# Substitutions in an antibody Fv modelled against a Propionibacteriales glyoxalase

Target, a glyoxalase from Propionibacteriales, possibly a single domain: MNQVVHFEIVGADAARLQAYYAELFGWTYAVGDAVSPEVAAPGTYGFVQAGLNGGVAGGDSARTVIYVGVDDVGLALGHAERLGGKRVFGPLGTPGQLVIGQFTDPAGNLIGVAGSK

Starting Fv, numbered sequentially along each chain: VH: DVQLQESGPSLVKPSQTLSLTCSVTGDSISNSIWSWIRKFPGNRLEYMGYVASFGFISYNPSLKSRISITRDTSKNQYYLDLNSVTTEDTATYYCANNMLRYWGQGTLVTVSA VL: DIVLTQSPATLSVTPGNSVSLSCRASQSVARALHWYQQKSHESPRLLIKAMSTRVSGIPSRFSGSGSGTDFTLSINSVETEDFGMYFCQQGLGGPWTFGGGTKLEIK

The two are predicted to dock like this:
Amino acid sequence: MNQVVHFEIVGADAARLQAYYAELFGWTYAVGDAVSPEVAAPGTYGFVQAGLNGGVAGGDSARTVIYVGVDDVGLALGHAERLGGKRVFGPLGTPGQLVIGQFTDPAGNLIGVAGSK
Amino acid sequence: DVQLQESGPSLVKPSQTLSLTCSVTGDSISNSIWSWIRKFPGNRLEYMGYVASFGFISYNPSLKSRISITRDTSKNQYYLDLNSVTTEDTATYYCANNMLRYWGQGTLVTVSA
Amino acid sequence: DIVLTQSPATLSVTPGNSVSLSCRASQSVARALHWYQQKSHESPRLLIKAMSTRVSGIPSRFSGSGSGTDFTLSINSVETEDFGMYFCQQGLGGPWTFGGGTKLEIK
């Protein structure tokens, strides 16, 4: 059974969104760049440990995304497509370290996958 | 029970690269955020940067042209490289994890001719 | 960078008395303000996270309060092991930054 390993919350004004959850939930952020602009706008990714690791970041549309851990991101994305989903991006990253991708399920929900290859 | 331990040279010459290793036990470095912090003479603390899950990296802008933070998950270690050091880089260097909850004991690095 | 200004720079206290240490931020850091103790020859020790949450194992005489830009670390009935440096740190904006510290010393 594959596990959820990361979450992301994205909005147009990253700093305001980060301050919102810092006030509401006491979250603290290590701010930097995402792996790719496909994930979040440069310089806006606020990494947080809130039980599950996550990010609060900037982007052109508001969204919440979960990432599911998989053995092979490319194979998982291909399988998601055969089941009626649509690839959004990926695989992106460095095999042996971190590879990610995103797809929409048949209902249009945005879902991420992450793995070492 | 996470433990962090810094290792590397205690003396580095100006213009060389300062290279430190943080060895981690009790947790996998593929999880969480892994930081470097330094303390200058006179008790000033500076956050240098991190590497985190999903390979996120962030550097203090004051260092970004000289700093590299990398990891080796197979050895459960992460590393600091600081290029082109000067005597102003003399400090005690700490590795730390979990939003600075767990700290190594620190290692003094002196930059001197 | 968000500047954290700690005051006083040095605070002399007789054991048994209570003290308050101030940290002021140049802009709001919400609740993302943390307090550390550093005794001689030791690593920093996290005392209070997210303004007011005491970390497991920290004595109840330590408490944090404040909001946004003005934060206070209170030590009720100071003990001899409490002497040392205290730092605040913000975890919201730009690179994380630390205050200049308050030295707590015996009067």

All structures and effects on binding described here are computed rather than measured.

## Heavy-chain p.Ser58Glu + light-chain p.Arg31His

Heavy-chain Ser58, in CDR-H2, hydrogen-bonds to the backbone of target Val31. Light-chain Arg31, in CDR-L1, bonds to the backbone of target Glu23 and rests against Glu23 and Gly26. With both replaced, the predicted binding outlook is strongly negative. No reliable complex emerges. Histidine may lack arginine's reach, and glutamate cannot donate a hydrogen bond as serine does, but the effects are inseparable.

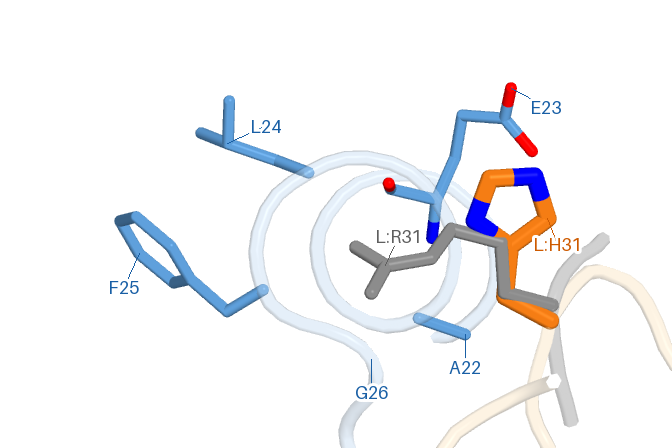
Light-chain p.Arg31His beside target Ala22 to Gly26, with the old side chain gray, the new one orange and target residues blue. In every panel, a dashed line is a polar contact in that particular model; the description keeps to bonds found in a majority of the models.

## Heavy-chain p.Ser53Leu + light-chain p.Gly91Trp

Heavy-chain Ser53 hydrogen-bonds to target Asn53, while light-chain Gly91, in CDR-L3, bonds through its backbone to target Thr28 and Tyr29. When both are enlarged, the computed outcome is a steep decline in binding. The Fv cannot be placed with confidence. Leucine has no hydroxyl, and tryptophan may obstruct the close approach that glycine allows.

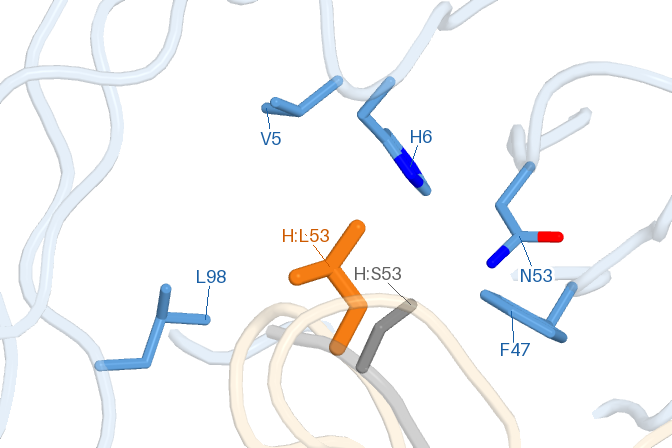
Heavy-chain p.Ser53Leu with target Val5, His6, Phe47, Asn53 and Leu98.

## Heavy-chain p.Ser53Thr

If we introduce threonine at the serine that bonds to target Asn53, predicted binding holds about steady. Threonine loses that bond and only grazes target His6, Phe47, Asn53 and Leu98, while heavy-chain Met99 gains a backbone bond to target Gln49. The serine's bond appears dispensable, and the starting Fv remains the working design.

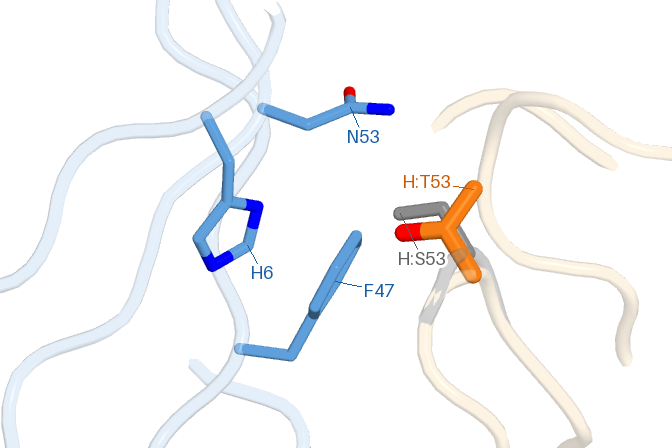
Heavy-chain p.Ser53Thr with target His6, Phe47 and Asn53.

## Heavy-chain p.Phe54Trp

Consider tryptophan in place of heavy-chain Phe54, which lies against target Val5, His6, Tyr67, Leu98 and Ala114. Relative to the working design, predicted affinity is raised. Tryptophan exchanges the contact with Val5 for one with Ile100 and keeps the rest. Its larger ring probably covers this mostly hydrophobic strand surface more fully. The substitution is carried forward.

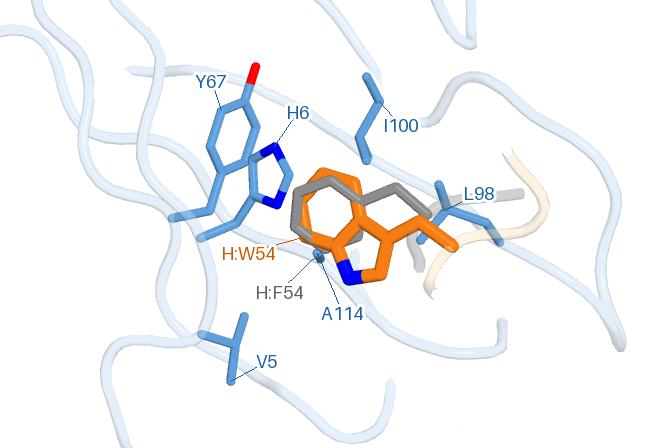
Heavy-chain p.Phe54Trp with target Val5, His6, Tyr67, Leu98, Ile100 and Ala114.

## Heavy-chain p.Ser32Asp + light-chain p.Leu92Asp

Heavy-chain Ser32, in CDR-H1, hydrogen-bonds to target Gln49. Light-chain Leu92 covers target Tyr29 and the helical residues Gln18, Ala19 and Ala22. With aspartate at both positions, the Fv is expected to bind far worse. No dependable binding mode is found. Burying a carboxylate against the helix's alanines is plausibly costly, although either substitution could be responsible.

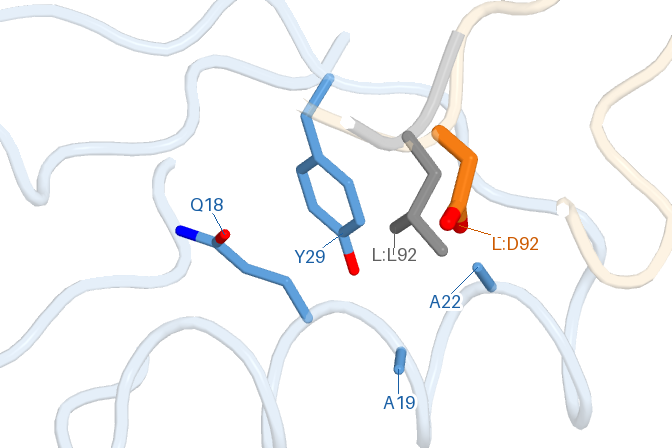
Light-chain p.Leu92Asp with target Gln18, Ala19, Ala22 and Tyr29.

## Heavy-chain p.Ile33Tyr + light-chain p.Gly91Ser

Heavy-chain Ile33 touches target Phe47, and light-chain Gly91 pairs backbone to backbone with target Tyr29. The Fv bearing tyrosine and serine is predicted to adhere much less well than the working design. Its placement is uncertain, so new contacts cannot be read. Both substitutions add volume where space may be limited.

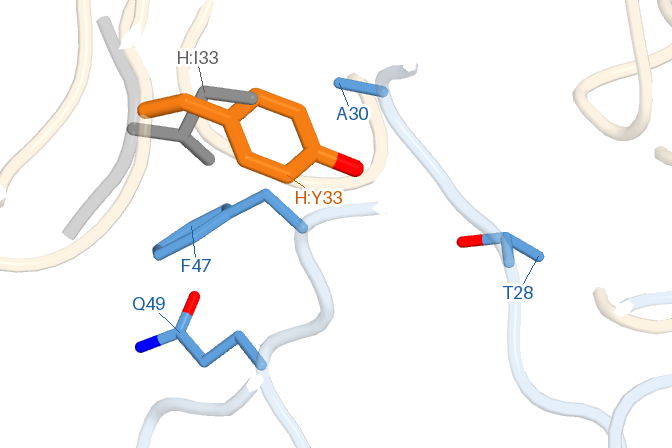
Heavy-chain p.Ile33Tyr with target Thr28, Ala30, Phe47 and Gln49.

## Heavy-chain p.Ser32Arg + light-chain p.Ala32Ile

Heavy-chain Ser32 bonds to target Gln49, whereas light-chain Ala32 only brushes target Trp27 and Thr28. For this pair, the computed binding outlook is sharply negative. Again no credible complex forms. A small residue with little contact need not have room to grow, although the arginine could equally be the obstacle.

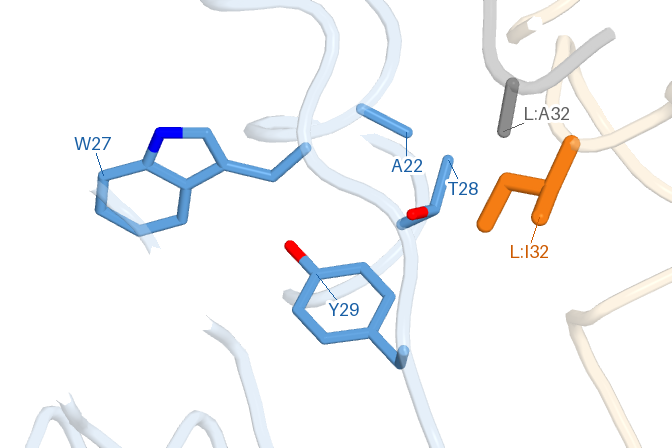
Light-chain p.Ala32Ile with target Ala22, Trp27, Thr28 and Tyr29.

## Light-chain p.Arg31Asn + p.Gly91Ala

Light-chain Arg31 bonds to the backbone of target Glu23 and Leu24 at the end of the helix, and light-chain Gly91 pairs with target Tyr29. Changing both brings a large decline in predicted binding. The complex cannot be modelled reliably. Asparagine may be too short to reach the helix end, and alanine's methyl group may disturb the backbone pairing.

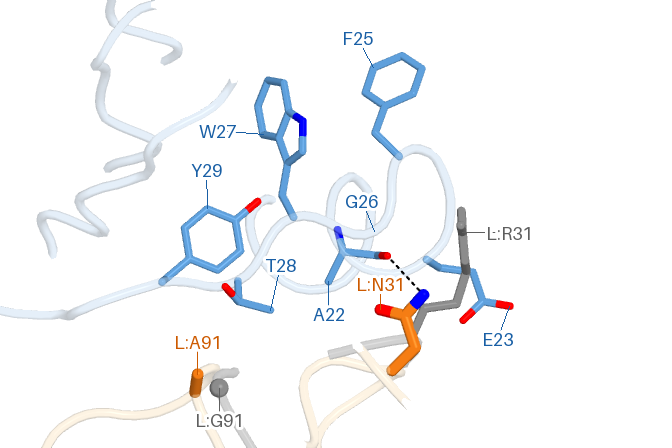
Light-chain p.Arg31Asn + p.Gly91Ala with target Ala22, Glu23 and Phe25 to Tyr29.

## Heavy-chain p.Tyr50Thr + p.Trp54Phe

Heavy-chain Tyr50 lies on target Ala30 and bonds to its backbone; heavy-chain Trp54 covers target His6, Tyr67, Leu98, Ile100 and Ala114. If we introduce threonine and restore phenylalanine, we see much tighter predicted binding, and this becomes the working design.

Threonine touches Ala30 without the hydrogen bond, and Phe54 gives up Leu98. Heavy-chain Phe56 leaves target Val35 and gains Ala30, Val31 and Gly32. Because this design differs from the starting Fv only at position 50, the gain over that Fv belongs to threonine. Removing the tyrosine ring probably lets Phe56 settle against the target strand.

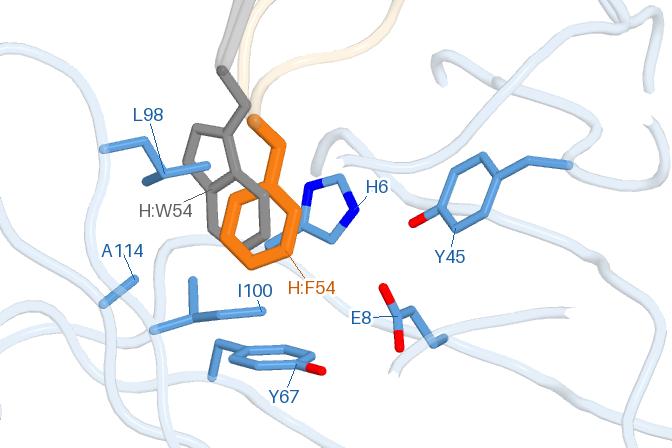
Heavy-chain p.Trp54Phe with target His6, Glu8, Tyr45, Tyr67, Leu98, Ile100 and Ala114.

## Heavy-chain p.Thr50Ile + p.Ser53Arg

Consider isoleucine for heavy-chain Thr50, which touches target Ala30, together with arginine for heavy-chain Ser53, which bonds to target Asn53. Modelled affinity is greatly lowered. Isoleucine still meets Ala30, but arginine merely skims target Val5, Phe47 and Asn53. Heavy-chain Ile57 loses its backbone pairing with target Asp33, and Phe54 loses target Ile100, suggesting that added bulk at either site displaces CDR-H2.

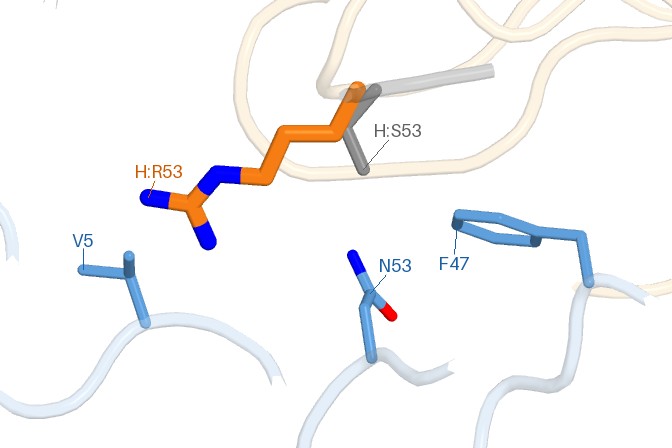
Heavy-chain p.Ser53Arg with target Val5, Phe47 and Asn53.

## Heavy-chain p.Phe54Trp + p.Ser58Arg

Heavy-chain Phe54 contacts target His6, Tyr67, Ile100 and Ala114, and heavy-chain Ser58 bonds to the backbone of target Val31. With tryptophan and arginine, the Fv ends up binding far worse in the prediction. Tryptophan adds Leu98 and arginine keeps the Val31 bond, yet heavy-chain Phe56 loses target Tyr45 and Ile57 unpairs from target Asp33. Since tryptophan helped earlier, arginine is the likelier cause, though neither is tested alone alongside Thr50.

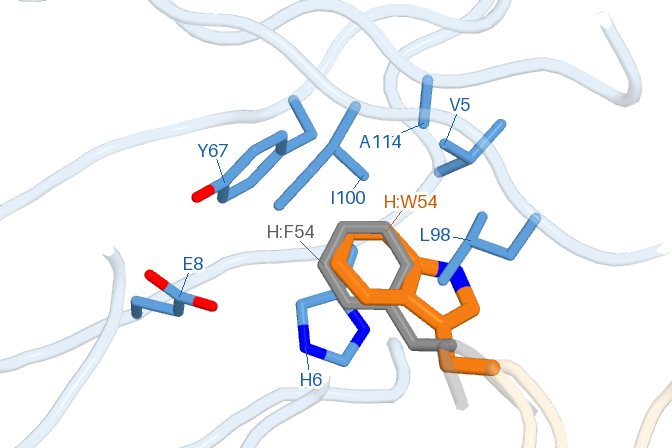
Heavy-chain p.Phe54Trp with target Val5, His6, Glu8, Tyr67, Leu98, Ile100 and Ala114.

## Heavy-chain p.Ile33Tyr

Heavy-chain Ile33 now rests on target Phe47 and Gln49. The Fv bearing tyrosine here is predicted to hold the target less well than the working design. Tyrosine touches the same residues, so the contacts do not explain the decline. The compact aliphatic side chain may simply fit better.

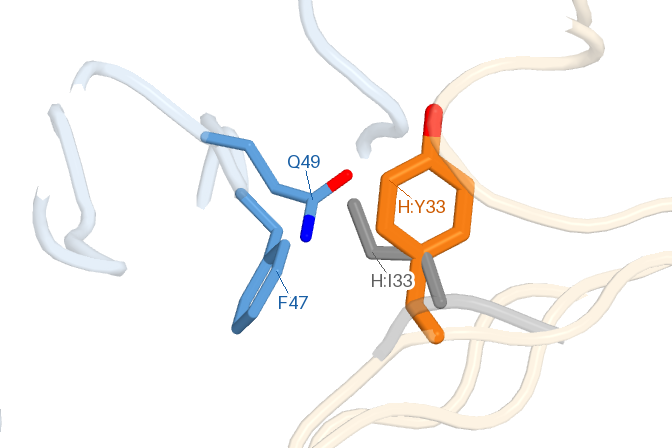
Heavy-chain p.Ile33Tyr with target Phe47 and Gln49.

## Heavy-chain p.Phe56Gly + light-chain p.Gly91Arg

Heavy-chain Phe56 lies against target Ala30, Val31, Gly32, Tyr45 and Phe47, while the backbone of light-chain Gly91 bonds to target Thr28 and Tyr29. The predicted binding outlook for this pair is strongly negative. Glycine at 56 only grazes target Asp33. Arginine keeps the Tyr29 pairing and leans on Thr28, but both position 91 and light-chain His34 lose their bonds to that threonine. Lost aromatic packing and crowding at Thr28 could each contribute.

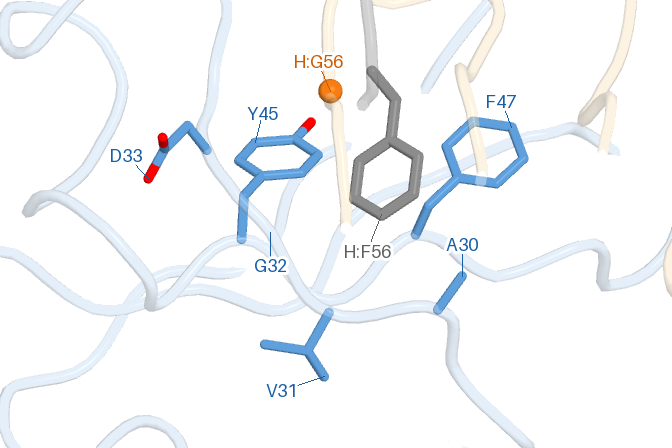
Heavy-chain p.Phe56Gly with target Ala30 to Asp33, Tyr45 and Phe47.

## Heavy-chain p.Ser58Trp + light-chain p.His34Ser

Heavy-chain Ser58 bonds to the backbone of target Val31, and light-chain His34 both touches and bonds to target Thr28. Once both are replaced, the computed outcome is a large decline in binding. Tryptophan lies on Val31 and Gly32 without the bond, serine makes no stable target contact, and light-chain Gly91 also releases Thr28. The new packing apparently cannot offset the lost polar anchors.

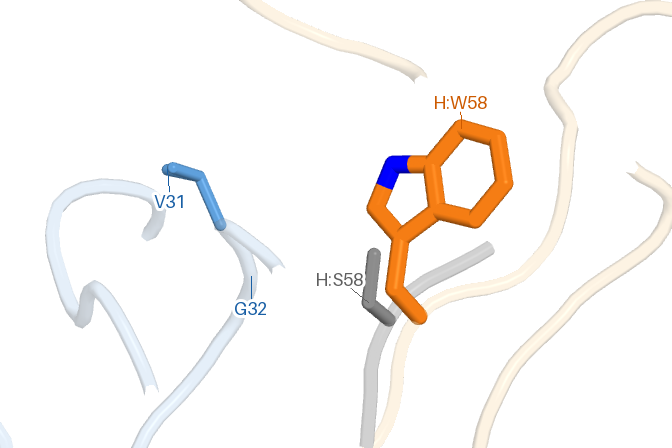
Heavy-chain p.Ser58Trp with target Val31 and Gly32.

## Heavy-chain p.Phe54Trp + p.Gly55Gln

Heavy-chain Phe54 sits on target His6, Tyr67, Ile100 and Ala114, while neighbouring Gly55 makes only glancing contact with target Asp33, Ala34, Val35 and Leu98. If we introduce tryptophan and glutamine, predicted binding tightens, and the pair enters the working design.

Tryptophan retains the old contacts and adds target Val35, Tyr45 and Leu98. It also hydrogen-bonds to Glu8 and Tyr45 and pairs through its backbone with Val35. Glutamine lies along Val35 and Leu98 and bonds to target Gln97. Together they seem to draw the surrounding target loops against CDR-H2, but their shares of the gain are unknown.

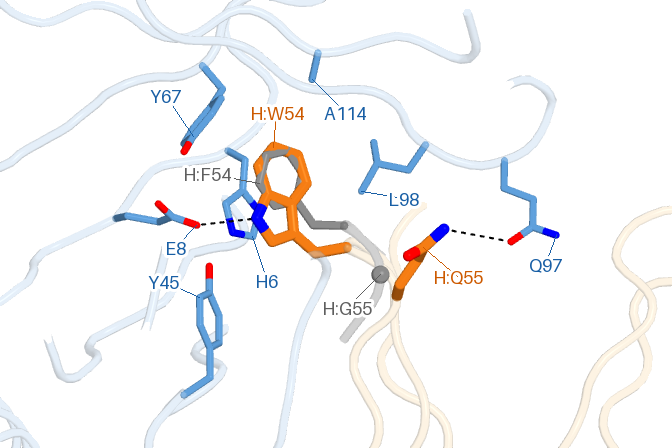
Heavy-chain p.Phe54Trp + p.Gly55Gln with target His6, Glu8, Tyr45, Tyr67, Gln97, Leu98 and Ala114.

## Light-chain p.Arg31Phe + p.Leu92Met

Consider replacing light-chain Arg31, which bonds to the backbone of target Glu23 and Leu24, and light-chain Leu92, which covers target Gln18, Ala19, Ala22 and Tyr29. Expected affinity is lowered relative to the working design. Phenylalanine touches only Glu23 and methionine only Ala19. The ring cannot donate arginine's hydrogen bonds, and methionine may match the helix face less closely than branched leucine.

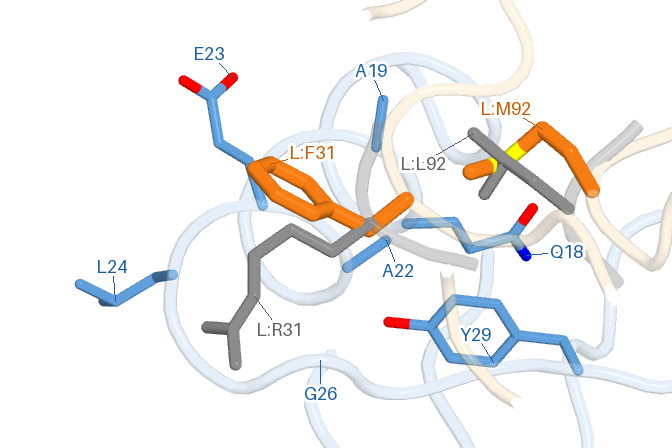
Light-chain p.Arg31Phe + p.Leu92Met with target Gln18, Ala19, Ala22, Glu23, Leu24, Gly26 and Tyr29.

## Heavy-chain p.Trp54Asp + p.Ser58Ala

Heavy-chain Trp54 fills the site around target His6, Tyr67 and Ile100 and bonds to Glu8, Tyr45 and Val35; heavy-chain Ser58 bonds to target Val31. With aspartate and alanine, the Fv is predicted to bind far worse. Aspartate touches only target Gln97, alanine scarcely reaches target Ala30 and Val31, and heavy-chain Ile57 unpairs from target Asp33. A small anion probably suits this hydrophobic site beside Glu8 poorly, although the missing serine hydroxyl may also matter.

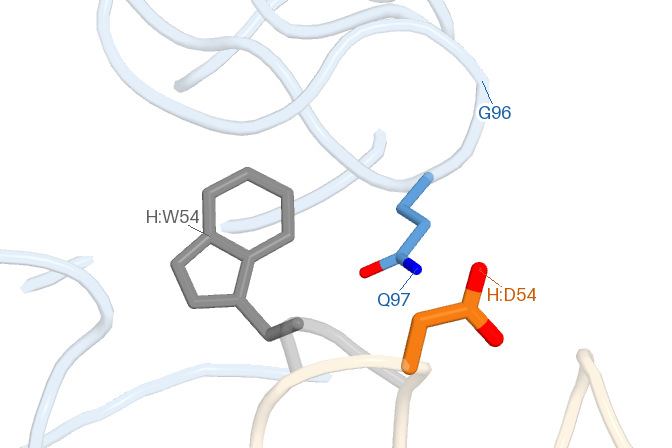
Heavy-chain p.Trp54Asp with target Gly96 and Gln97, the previous binder superimposed on the new pose.

## Heavy-chain p.Ala52Gly + light-chain p.Ala30Ile

Heavy-chain Ala52 touches target Phe47, and light-chain Ala30 touches target Ala22 and Glu23. The Fv bearing glycine and isoleucine is predicted to bind about as well as the working design. Glycine loses its contact, while isoleucine extends to target Ala19. Nearby, heavy-chain Ser32 gains a bond to target Gln49 as heavy-chain Asn98 loses one. Gains and losses may cancel, and the pair is not retained.

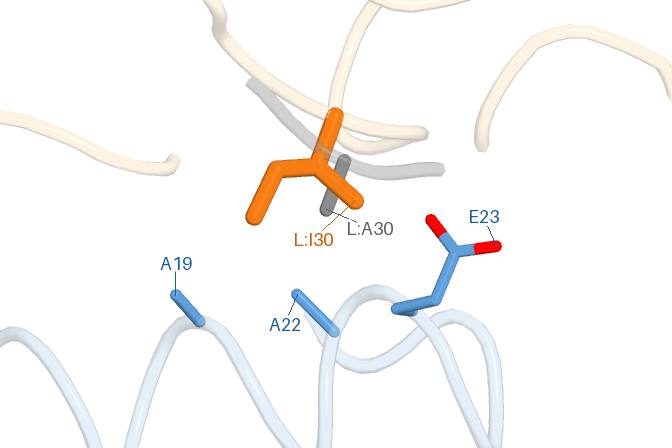
Light-chain p.Ala30Ile with target Ala19, Ala22 and Glu23.

## The final design and the target's preferences

The best design overall carries heavy-chain p.Tyr50Thr + p.Phe54Trp + p.Gly55Gln. Its interface is modelled with confidence, and its predicted binding is far better than that of the starting Fv.

Final sequence: VH: DVQLQESGPSLVKPSQTLSLTCSVTGDSISNSIWSWIRKFPGNRLEYMGTVASWQFISYNPSLKSRISITRDTSKNQYYLDLNSVTTEDTATYYCANNMLRYWGQGTLVTVSA VL: DIVLTQSPATLSVTPGNSVSLSCRASQSVARALHWYQQKSHESPRLLIKAMSTRVSGIPSRFSGSGSGTDFTLSINSVETEDFGMYFCQQGLGGPWTFGGGTKLEIK

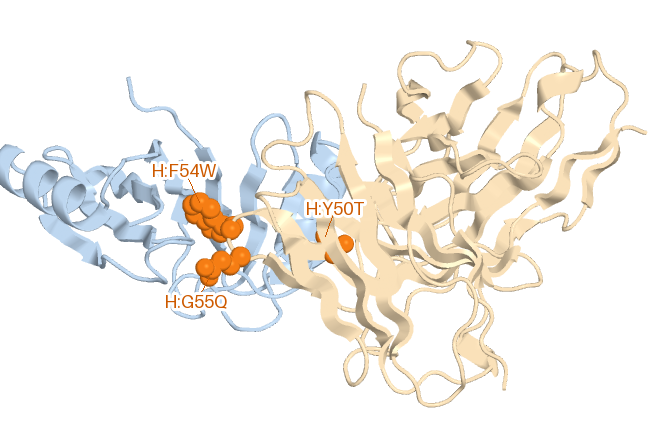
The final complex, with the target pale blue, the binder pale orange and side chains that differ from the start as orange spheres.

The predictions favor an interface built around heavy-chain CDR-H2. Position 54 suits a large aromatic residue over target His6, Tyr67, Ile100 and Ala114, ideally tryptophan accompanied by Gln55 reaching target Gln97. Threonine is preferred to tyrosine at 50, apparently leaving Phe56 room against target Ala30 to Gly32. Ile57 and Ser58 hold the adjoining target backbone at Asp33 and Val31. Position 53 accepts serine or threonine, and in CDR-H1 isoleucine is preferred to tyrosine at 33, against target Phe47.

On the light chain, the predictions favor keeping Arg31 at the end of the target helix, Leu92 on its face, His34 at target Thr28 and Gly91 against target Tyr29. This evidence comes from paired substitutions and is therefore less direct. The same caution applies to what they disfavor: any side chain tried at light-chain 91, replacement of heavy-chain Ser58, bulk at heavy-chain 53, charge at heavy-chain 32, and aspartate or glycine in place of the large nonpolar residues that cover the target.